# Shaping a nanobody against a Streptomyces transglycosylase domain

The target is a transglycosylase SLT domain-containing protein from Streptomyces, possibly just one domain of it. The binding site spans helices and neighbouring loops.

Target sequence: MSSAQYSCLSNVVYRESSWDPFATNSSSGAYGLFQALPGSKMESAGSDWRTNPLTQMRWGISYMNSRYGSPCDAWYFWQKNGWY

Starting binder, a 125-residue nanobody: EVQLVESGGGLVQPGGSLRLSCAASGVTSIILMAGWFRQAPGKGREFVATHIMSGTYSRTNYADSVKGRFTISRDNAGNSVYLQMNSLRAEDTAVYYCLFNLVSPSRRLLLTEYWGQGTQVTVSS

The two are predicted to dock like this:
């Protein structure tokens, strides 16, 4: 049931950061597992967002749900646009 | 019911080594992330190390303060996670908690975090 949404989540994170919670885009400043821009958006999920992959995971799932409706909707948007 | 049991903590001299173990039982779904966090007295819980497994892809990540000294590993089934701690320092003194982040059985959440009760590591001369 959740495995389709989990798979879509995994695809987004892999393409955005290769699962590196410290990934930084030097051009835009996007940061973390989900490449938040700015990374400080993740502070809504916890003050330790810079160093805690769980805080980043919580934020990213919440972001995809609220912005796109689901991780799979976010992934389909990504596939079409190369960003999300 | 998912239950995590940590072991391996104790008192050790600076420069010493300890190996922490965490065994999960009751796991019925995919384990995305297994890892270790620690909490020193008067401080918040901080990330130490994590092992991510997503399909055939895996990655380990470490806090800067432990890189080169600590090594995370998982058994073949992925239901146990270990932390080899070498070259221990006084600042490593903390309660160490294991963490499993699983694909949730509930439709409300995609992932569920499960935590152990913690094991004390004390580095003191």
């Amino acid at each position: 049931m959740s495995s389709a949404q989990y798979s879509c989540l995994s695809n987004v994170v892999y393409r955005e950061s290769s699962w590196d919670p410290f990934a930084t885009n030097s051009s835009s400043g996007a940061y973390g597992l989900f490449q938040a821009l700015p990374g400080s958006k993740m502070e809504s999920a916890g003050s330790d967002w810079r160093t805690n992959p769980l805080t980043q995971m919580r934020w990213g799932i919440s972001y995809m749900n609220s912005r796109y409706g689901s991780p799979c909707d976010a992934w389909y948007f990504w596939q079409k646009n190369g960003w999300y | 019911e998912v239950q995590l049991v940590e072991s391996g903590g104790g008192l050790v001299q600076p420069g010493g080594s300890l190996r922490l173990s965490c065994a999960a039982s009751g796991v019925t779904s995919i384990i995305l992330m297994a890892g270790w966090f620690r909490q020193a007295p008067g401080k918040g819980r901080e990330f130490v190390a994590t092992h991510i497994m997503s399909g055939t892809y895996s990655r380990t990540n470490y806090a800067d303060s432990v890189k080169g000294r600590f090594t995370i590993s998982r058994d073949n089934a992925g239901n146990s996670v270990y932390l080899q701690m070498n070259s221990l320092r006084a600042e490593d003194t903390a309660v160490y908690y294991c963490l499993f982040n699983l694909v949730s059985p509930s439709r409300r959440l995609l992932l569920t975090e499960y935590w152990g009760q913690g094991t004390q590591v004390t580095v003191s001369s």

All structures and outcomes here are computed predictions, untested by experiment. Numbering runs sequentially along each chain and follows no antibody scheme. Every mutation is in the binder, and each mutant is built from and compared with the incumbent, the best design so far.

## p.Leu32Val + p.Val103Ile

Q: Leu32, in the binding loop CDR1, touches target Tyr6 and Trp19, and Val103 in CDR3 touches target Tyr6. Would these mutations likely compromise the binder's hold?

A: Unlikely; the predicted hold stays about the same, and the incumbent remains. Val32 loses target Trp19, while Ile103 adds target Ser2 and Ser3. Shortening one side chain and lengthening the other may balance out.

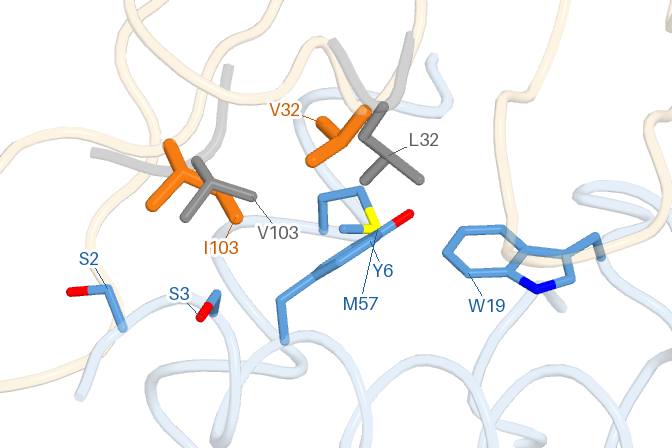
p.Val103Ile and p.Leu32Val, old side chains gray and new ones orange, with target Ser2, Tyr6 and Trp19 in blue. The close-ups each come from a single predicted structure, whose polar contacts are dashed; the text goes by what most predictions agree on, which may be fewer bonds.

## p.Ile30Leu + p.Leu111Ile

Q: Ile30 in CDR1 rests on target Tyr6, and Leu111 in CDR3 on target Met57 and Ile61. How would binding shift with these isomers?

A: It is predicted to weaken greatly. Leu30 keeps its contact, but Ile111 loses target Met57, and binder Leu110 leaves target Gln5, Tyr6 and Leu9. Branching nearer the backbone at 111 may displace the loop.

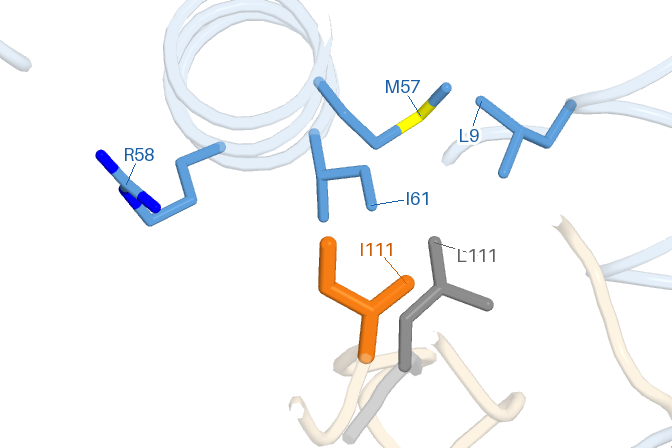
p.Leu111Ile beside target Leu9, Met57 and Ile61.

## p.Leu32Phe + p.Tyr57Ile + p.Ser106Lys + p.Glu113Val

Q: Binder Leu32 touches target Tyr6 and Trp19, and Tyr57 in CDR2 meets target Tyr14, Ser18 and Trp19. In CDR3, Ser106 grazes target Ser2, while Glu113 touches target Leu54 and forms a salt bridge with Arg58. If the incumbent acquires these mutations, which way does binding move?

A: Sharply downward, in the prediction. No reliable pose emerges, so new contacts are unknown. Removing the salt bridge may contribute.

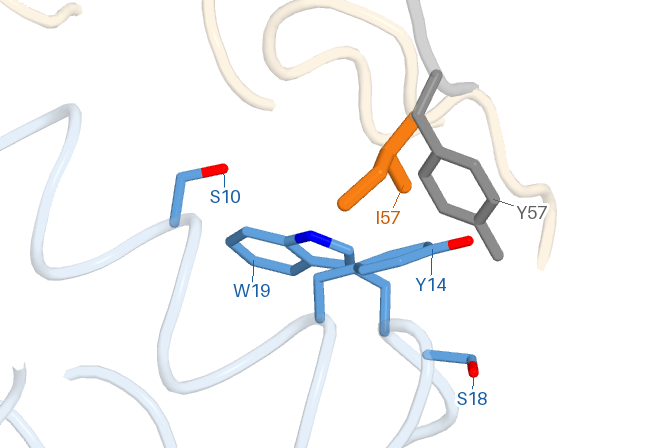
p.Tyr57Ile overlaid on the incumbent's pose, near target Tyr14, Ser18 and Trp19.

## p.Leu32Ile + p.Ile52Leu

Q: Binder Leu32 touches target Tyr6 and shares target Trp19 with Ile52 in CDR2. Does this mutant retain less affinity than the incumbent?

A: Yes, its predicted affinity is far lower. Both positions keep their partners, and Ile32 adds target Met57. However, binder Leu110 again leaves target Gln5, Tyr6 and Leu9, which may outweigh the local gain.

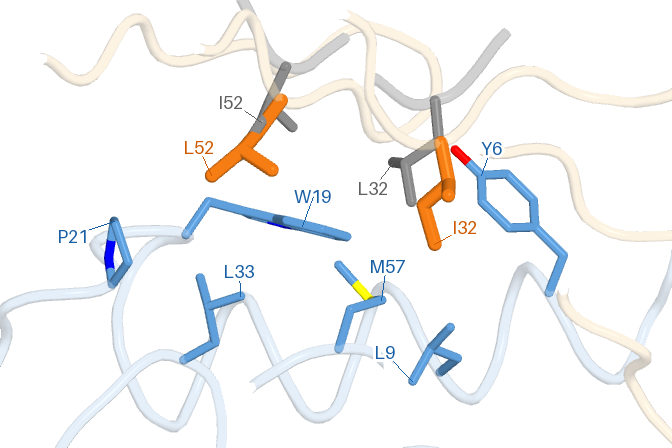
p.Leu32Ile and p.Ile52Leu with target Tyr6, Trp19 and Met57.

## p.Ile52Leu + p.Leu110Thr

Q: Binder Ile52 touches target Trp19, and Leu110 in CDR3 lies against target Gln5, Tyr6, Leu9 and Ile61. Is this a gain-of-affinity pair?

A: No, it greatly reduces predicted affinity. Leu52 keeps its contact, but Thr110 makes no lasting one. Small, polar threonine probably covers this largely hydrophobic helical patch poorly, though its effect is not isolated.

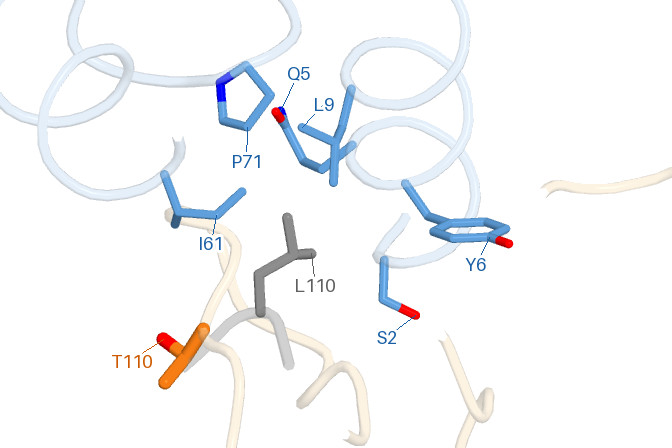
p.Leu110Thr with target Gln5, Tyr6, Leu9 and Ile61.

## p.Ser54Lys + p.Asn101Ile + p.Val103Gly + p.Leu111Gly

Q: Ser54 in CDR2 hydrogen-bonds to target Ser10 and touches Trp19. In CDR3, Asn101 grazes target Leu54, Val103 meets target Tyr6, and Leu111 meets target Met57 and Ile61. Might these changes make a weaker binder?

A: Yes, a far weaker one is predicted, with no dependable pose. The glycines remove hydrophobic side chains, and lysine may crowd the serine's spot.

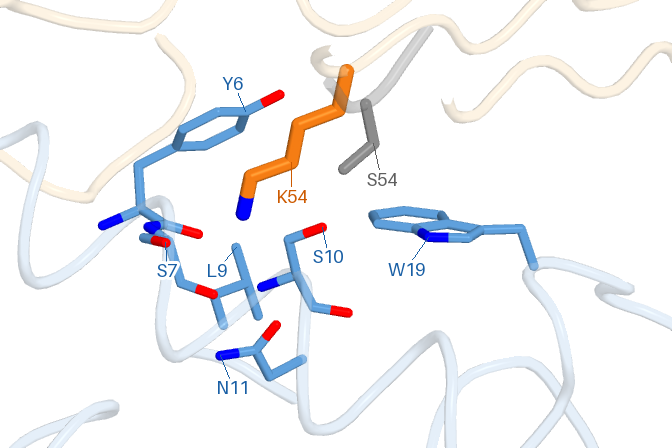
p.Ser54Lys overlaid on the incumbent's pose, near target Tyr6, Ser10 and Trp19.

## p.Ser54Glu + p.Arg59Leu

Q: In CDR2, Ser54 hydrogen-bonds to target Ser10, Arg59 forms a salt bridge with target Asp20, and both touch target Trp19. Would these mutations likely compromise the hold?

A: Yes, severely, in the prediction, and the binder's placement is uncertain. Removing a positive charge while adding a negative one may be unfavorable near target Asp20.

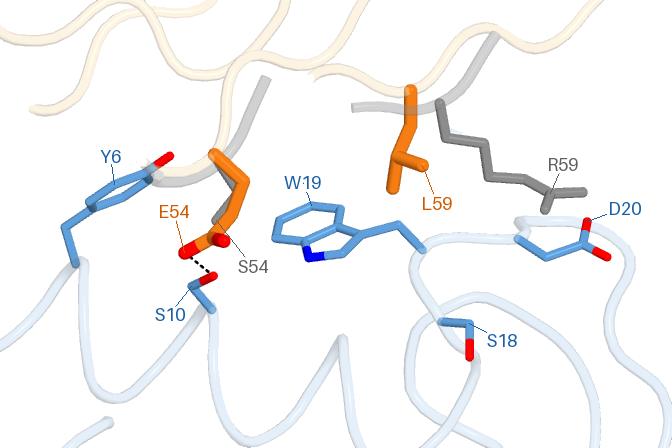
p.Ser54Glu and p.Arg59Leu with target Ser10, Trp19 and Asp20.

## p.Thr50Asn + p.Ile52Met

Q: In CDR2, Thr50 brushes target Pro53 and Ile52 rests on target Trp19. How would binding shift with this pair?

A: It is expected to weaken. Asn50 stays marginal, and Met52 adds target Leu33. Binder Leu110 loses target Gln5, Tyr6 and Leu9, which may cost more than the longer methionine gains.

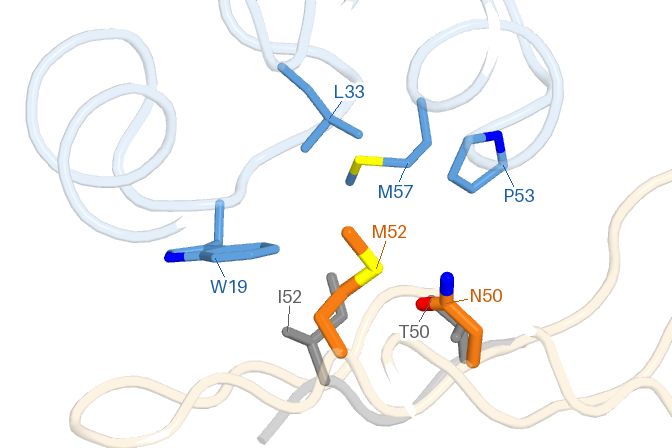
p.Ile52Met and p.Thr50Asn with target Trp19, Leu33 and Pro53.

## p.Ile52Tyr + p.Glu113Tyr

Q: Binder Ile52 touches target Trp19, and binder Glu113 meets target Leu54 and Arg58. If both become tyrosine, which way does binding move?

A: Predicted binding falls steeply, and no trustworthy pose appears. A ring may be too bulky at 52, and neutral tyrosine cannot keep the salt bridge at 113.

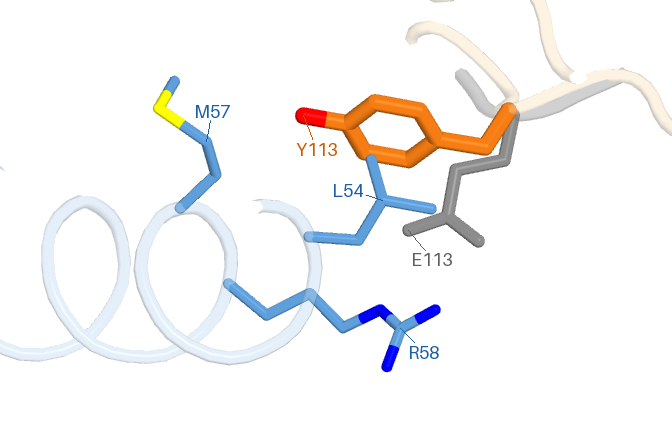
p.Glu113Tyr overlaid on the incumbent's pose, near target Leu54, Met57 and Arg58.

## p.Leu32Ile + p.Arg59His + p.Val103Ile + p.Leu111Thr

Q: Binder Leu32 touches target Tyr6 and Trp19, and binder Arg59 meets target Trp19 and Asp20. In CDR3, Val103 touches target Tyr6, and Leu111 target Met57 and Ile61. Does this mutant retain less affinity than the incumbent?

A: No, it is predicted to hold more, and it becomes the incumbent. Ile32 keeps target Tyr6, His59 keeps target Trp19 without the salt bridge, Ile103 moves to target Ser2, and Thr111 only grazes target Ile61. Binder Ser54 loses its hydrogen bond.

Meanwhile, binder Met33 gains target Pro53 and Met57, and binder Leu109 now occupies the helical patch first covered by Leu110. This repacking may explain the gain, but no single mutation can be credited.

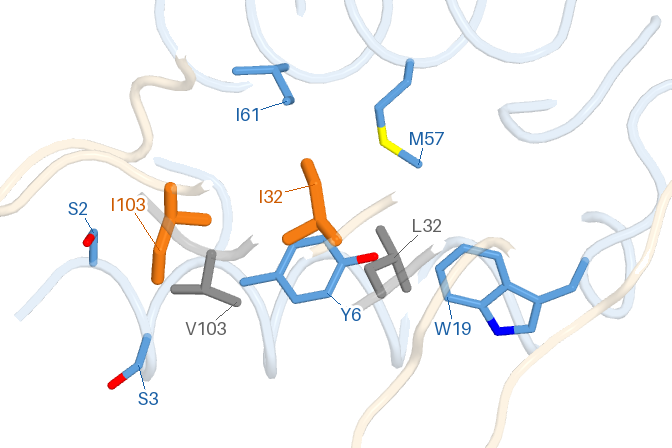
p.Leu32Ile and p.Val103Ile with target Ser2, Tyr6 and Trp19.

## p.Met33Phe + p.Ile52Gln + p.Arg107Ser + p.Leu109Tyr

Q: Met33 in CDR1 touches target Pro53, Leu54 and Met57, and binder Ile52 touches target Trp19 and Leu33. In CDR3, Arg107 skims target Met1 and Gln5, while Leu109 covers the helical patch and target Pro71, its backbone hydrogen-bonded to target Asn65. Is this a gain-of-affinity combination?

A: No, predicted affinity drops sharply, and the pose is unresolved. Rigid rings may fit poorly where methionine and leucine sit, and glutamine brings polarity to a hydrophobic contact.

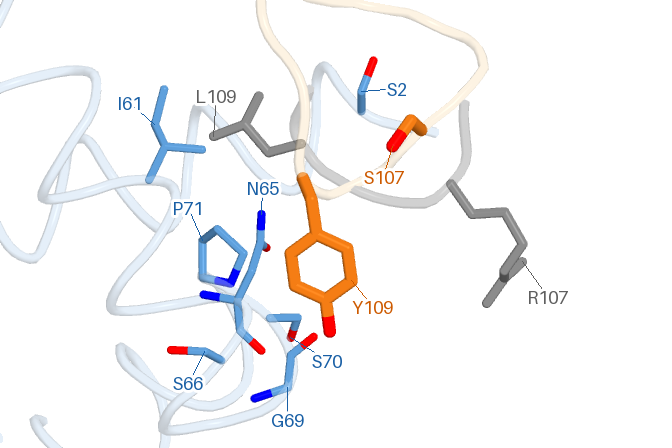
p.Leu109Tyr and p.Arg107Ser overlaid on the incumbent's pose, near target Ile61, Asn65 and Pro71.

## p.Ser106Gly + p.Arg107Gly

Q: In CDR3, Ser106 lightly brushes target Met1 and Ser2, and Arg107 target Met1 and Gln5. Might two glycines make a weaker binder?

A: Not weaker; it is predicted to be stronger, and both mutations carry forward into the new incumbent. Gly106 forms a backbone-to-backbone hydrogen bond with target Ser2, while Gly107 stays peripheral. Glycine's flexibility probably lets the loop settle against the target's N-terminal end at little cost in packing.

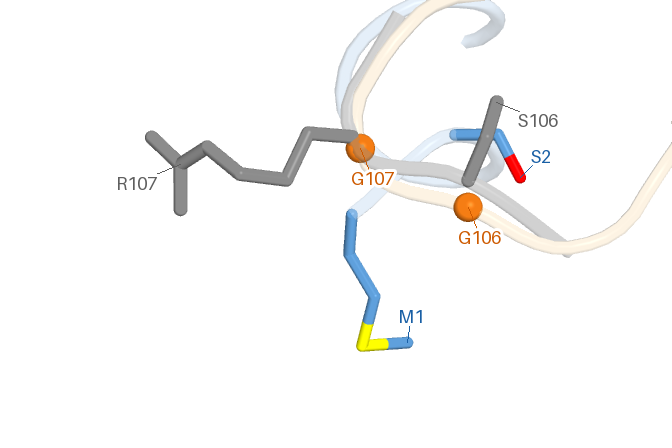
p.Ser106Gly and p.Arg107Gly with target Met1 and Ser2.

## p.Ser54Gly + p.Asn101Val + p.Gly106Asn + p.Leu109Arg

Q: On the binder, Ser54 touches target Trp19, Asn101 grazes target Leu54, Gly106 bonds to target Ser2, and Leu109 fills the helical patch. Would these mutations likely compromise the hold?

A: Yes, the modelled hold is much weaker. Gly54 and Val101 make only glancing contact, Asn106 loses the hydrogen bond, and Arg109 leaves the patch for a backbone bond with target Met1. A charged side chain probably suits that hydrophobic surface poorly.

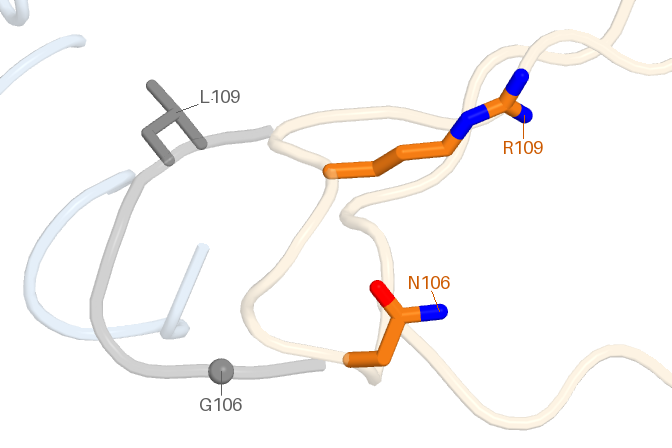
p.Leu109Arg and p.Gly106Asn, with the incumbent overlaid on the mutant's pose.

## p.Ile103Tyr + p.Gly106Asp

Q: Binder Ile103 touches target Ser2 and Tyr6, and binder Gly106 bonds to target Ser2. If the incumbent acquires this pair, which way does binding move?

A: Far downward, by prediction. Tyr103 spreads over target Gln5, Tyr6, Leu9 and Ile61, while binder Leu109 loses target Tyr6. Asp106 has no stable contact, and binder Ser104 also loses its backbone bond to target Ser2. The ring may compete with Leu109 while aspartate disturbs the loop.

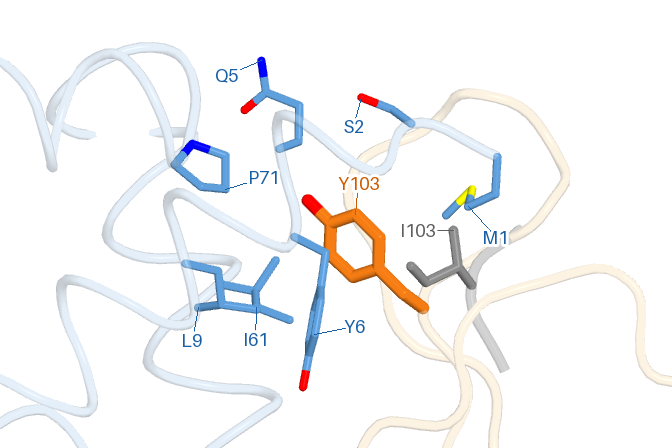
p.Ile103Tyr with target Gln5, Tyr6, Leu9 and Ile61.

## p.Ser54Ala + p.Asn101Lys + p.Gly107His + p.Leu110Ile

Q: Binder Ser54 touches target Trp19. The others make only faint contact: Asn101 with target Leu54, Gly107 with target Met1, Ser2 and Gln5, and Leu110 with target Asn65. Does this mutant retain less affinity than the incumbent?

A: Yes, far less is predicted. With no reliable pose, contacts cannot explain the loss, though peripheral residues may help shape CDR3.

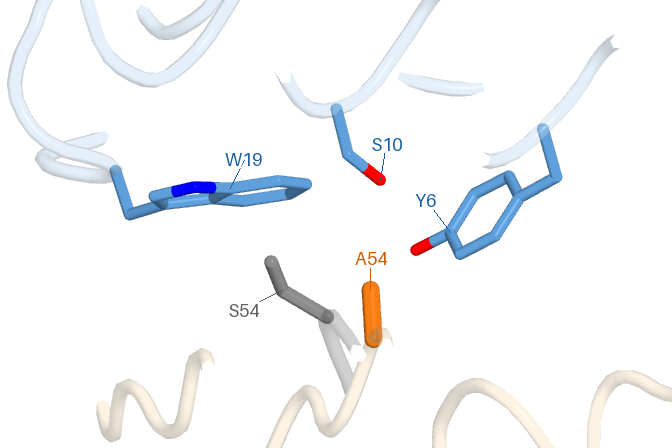
p.Ser54Ala overlaid on the incumbent's pose, near target Tyr6, Ser10 and Trp19.

## p.Ile52Ser + p.Ser54Ile + p.His59Gly + p.Leu99Lys

Q: Binder Ile52, Ser54 and His59 all touch target Trp19, with Ile52 also reaching target Leu33. Leu99 in CDR3 rests on target Leu54. Is this a gain-of-affinity set?

A: No, computed affinity falls greatly, with no convincing placement. The mutations probably undo packing around target Trp19 and put a charge against target Leu54.

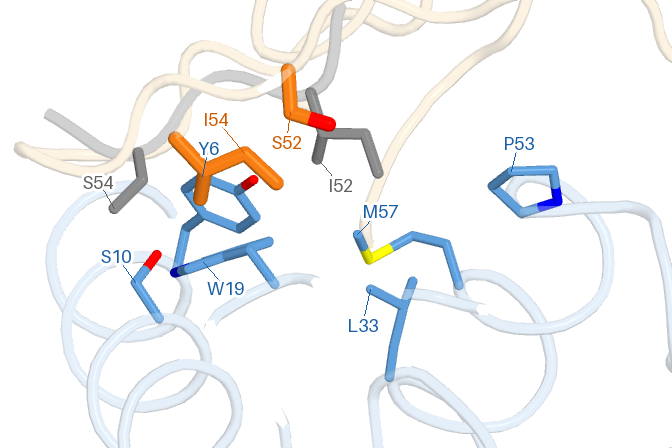
p.Ser54Ile and p.Ile52Ser overlaid on the incumbent's pose, near target Trp19 and Leu33.

## p.Ile32Thr + p.Asn101Arg

Q: Binder Ile32 touches target Tyr6, and binder Asn101 grazes target Leu54. Might this pair make a weaker binder?

A: Yes, a much weaker one is predicted, in a different pose. Both new residues touch target Phe22, and Arg101 forms a salt bridge with target Asp20. These contacts apparently fail to make up for the original arrangement.

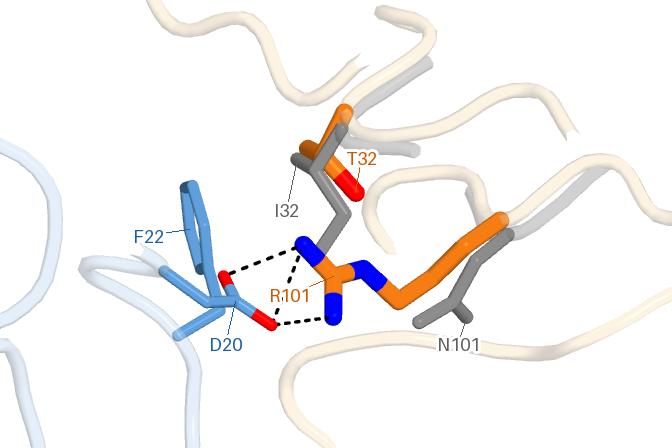
p.Ile32Thr and p.Asn101Arg near target Asp20 and Phe22, with the incumbent overlaid on the mutant's pose.

## p.Ile32Met + p.His59Arg + p.Gly107Met + p.Glu113Met

Q: On the binder, Ile32 touches target Tyr6, His59 touches target Trp19, Gly107 skims the target's N-terminal end, and Glu113 meets target Leu54 and Arg58. Would these mutations likely compromise the hold?

A: Yes, the predicted hold weakens greatly, and the pose is uncertain. Losing the salt bridge at 113 or the flexibility at 107 may contribute.

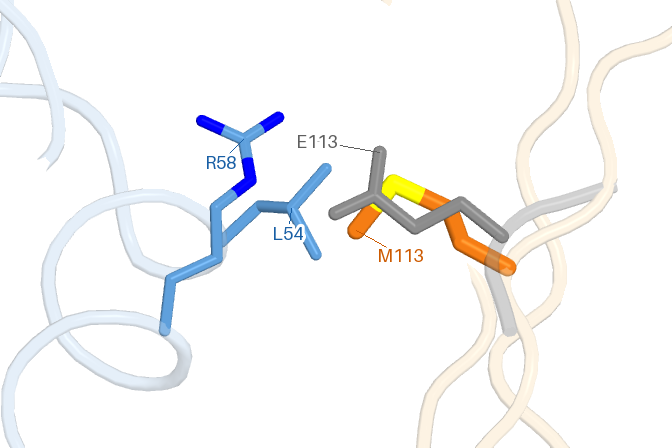
p.Glu113Met overlaid on the incumbent's pose, near target Leu54 and Arg58.

## What this target wants from a binder

The best design overall carries p.Leu32Ile + p.Arg59His + p.Val103Ile + p.Ser106Gly + p.Arg107Gly + p.Leu111Thr. It is predicted to bind better than the start, with moderate confidence in its interface.

Final sequence: EVQLVESGGGLVQPGGSLRLSCAASGVTSIIIMAGWFRQAPGKGREFVATHIMSGTYSHTNYADSVKGRFTISRDNAGNSVYLQMNSLRAEDTAVYYCLFNLISPGGRLLTTEYWGQGTQVTVSS

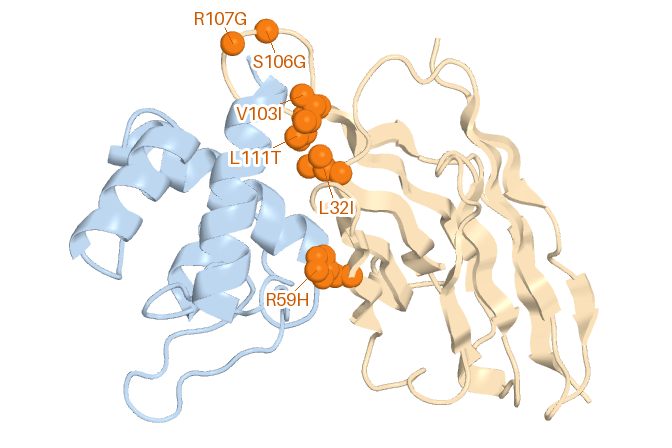
The final complex, target pale blue and binder pale orange, with side chains that differ from the start as orange spheres.

The predictions favor hydrophobic coverage of three areas. Binder Leu109 supplies an aliphatic side chain to target Gln5, Tyr6, Leu9, Ile61 and Pro71, with binder Ile32 and Ile103 also meeting that tyrosine. Binder Ile52, a small Ser54 and His59 gather around target Trp19. Binder Met33 and Leu99, with framework aromatics Phe37, Phe47 and Trp115, cover the area around target Pro53 and Leu54.

They also favor glycines at binder 106 and 107, backbone hydrogen bonds to target Ser2 and Asn65, and an acidic Glu113 facing target Arg58. The salt bridge to target Asp20 appears dispensable.

The predictions disfavor pulling leucine off the helical patch, placing charges on hydrophobic surfaces, and adding rings where aliphatic residues already fit. Every mutant altering binder Ile52, Ser54, Asn101 or Glu113 fares worse, so the predictions favor keeping them, although none is changed alone.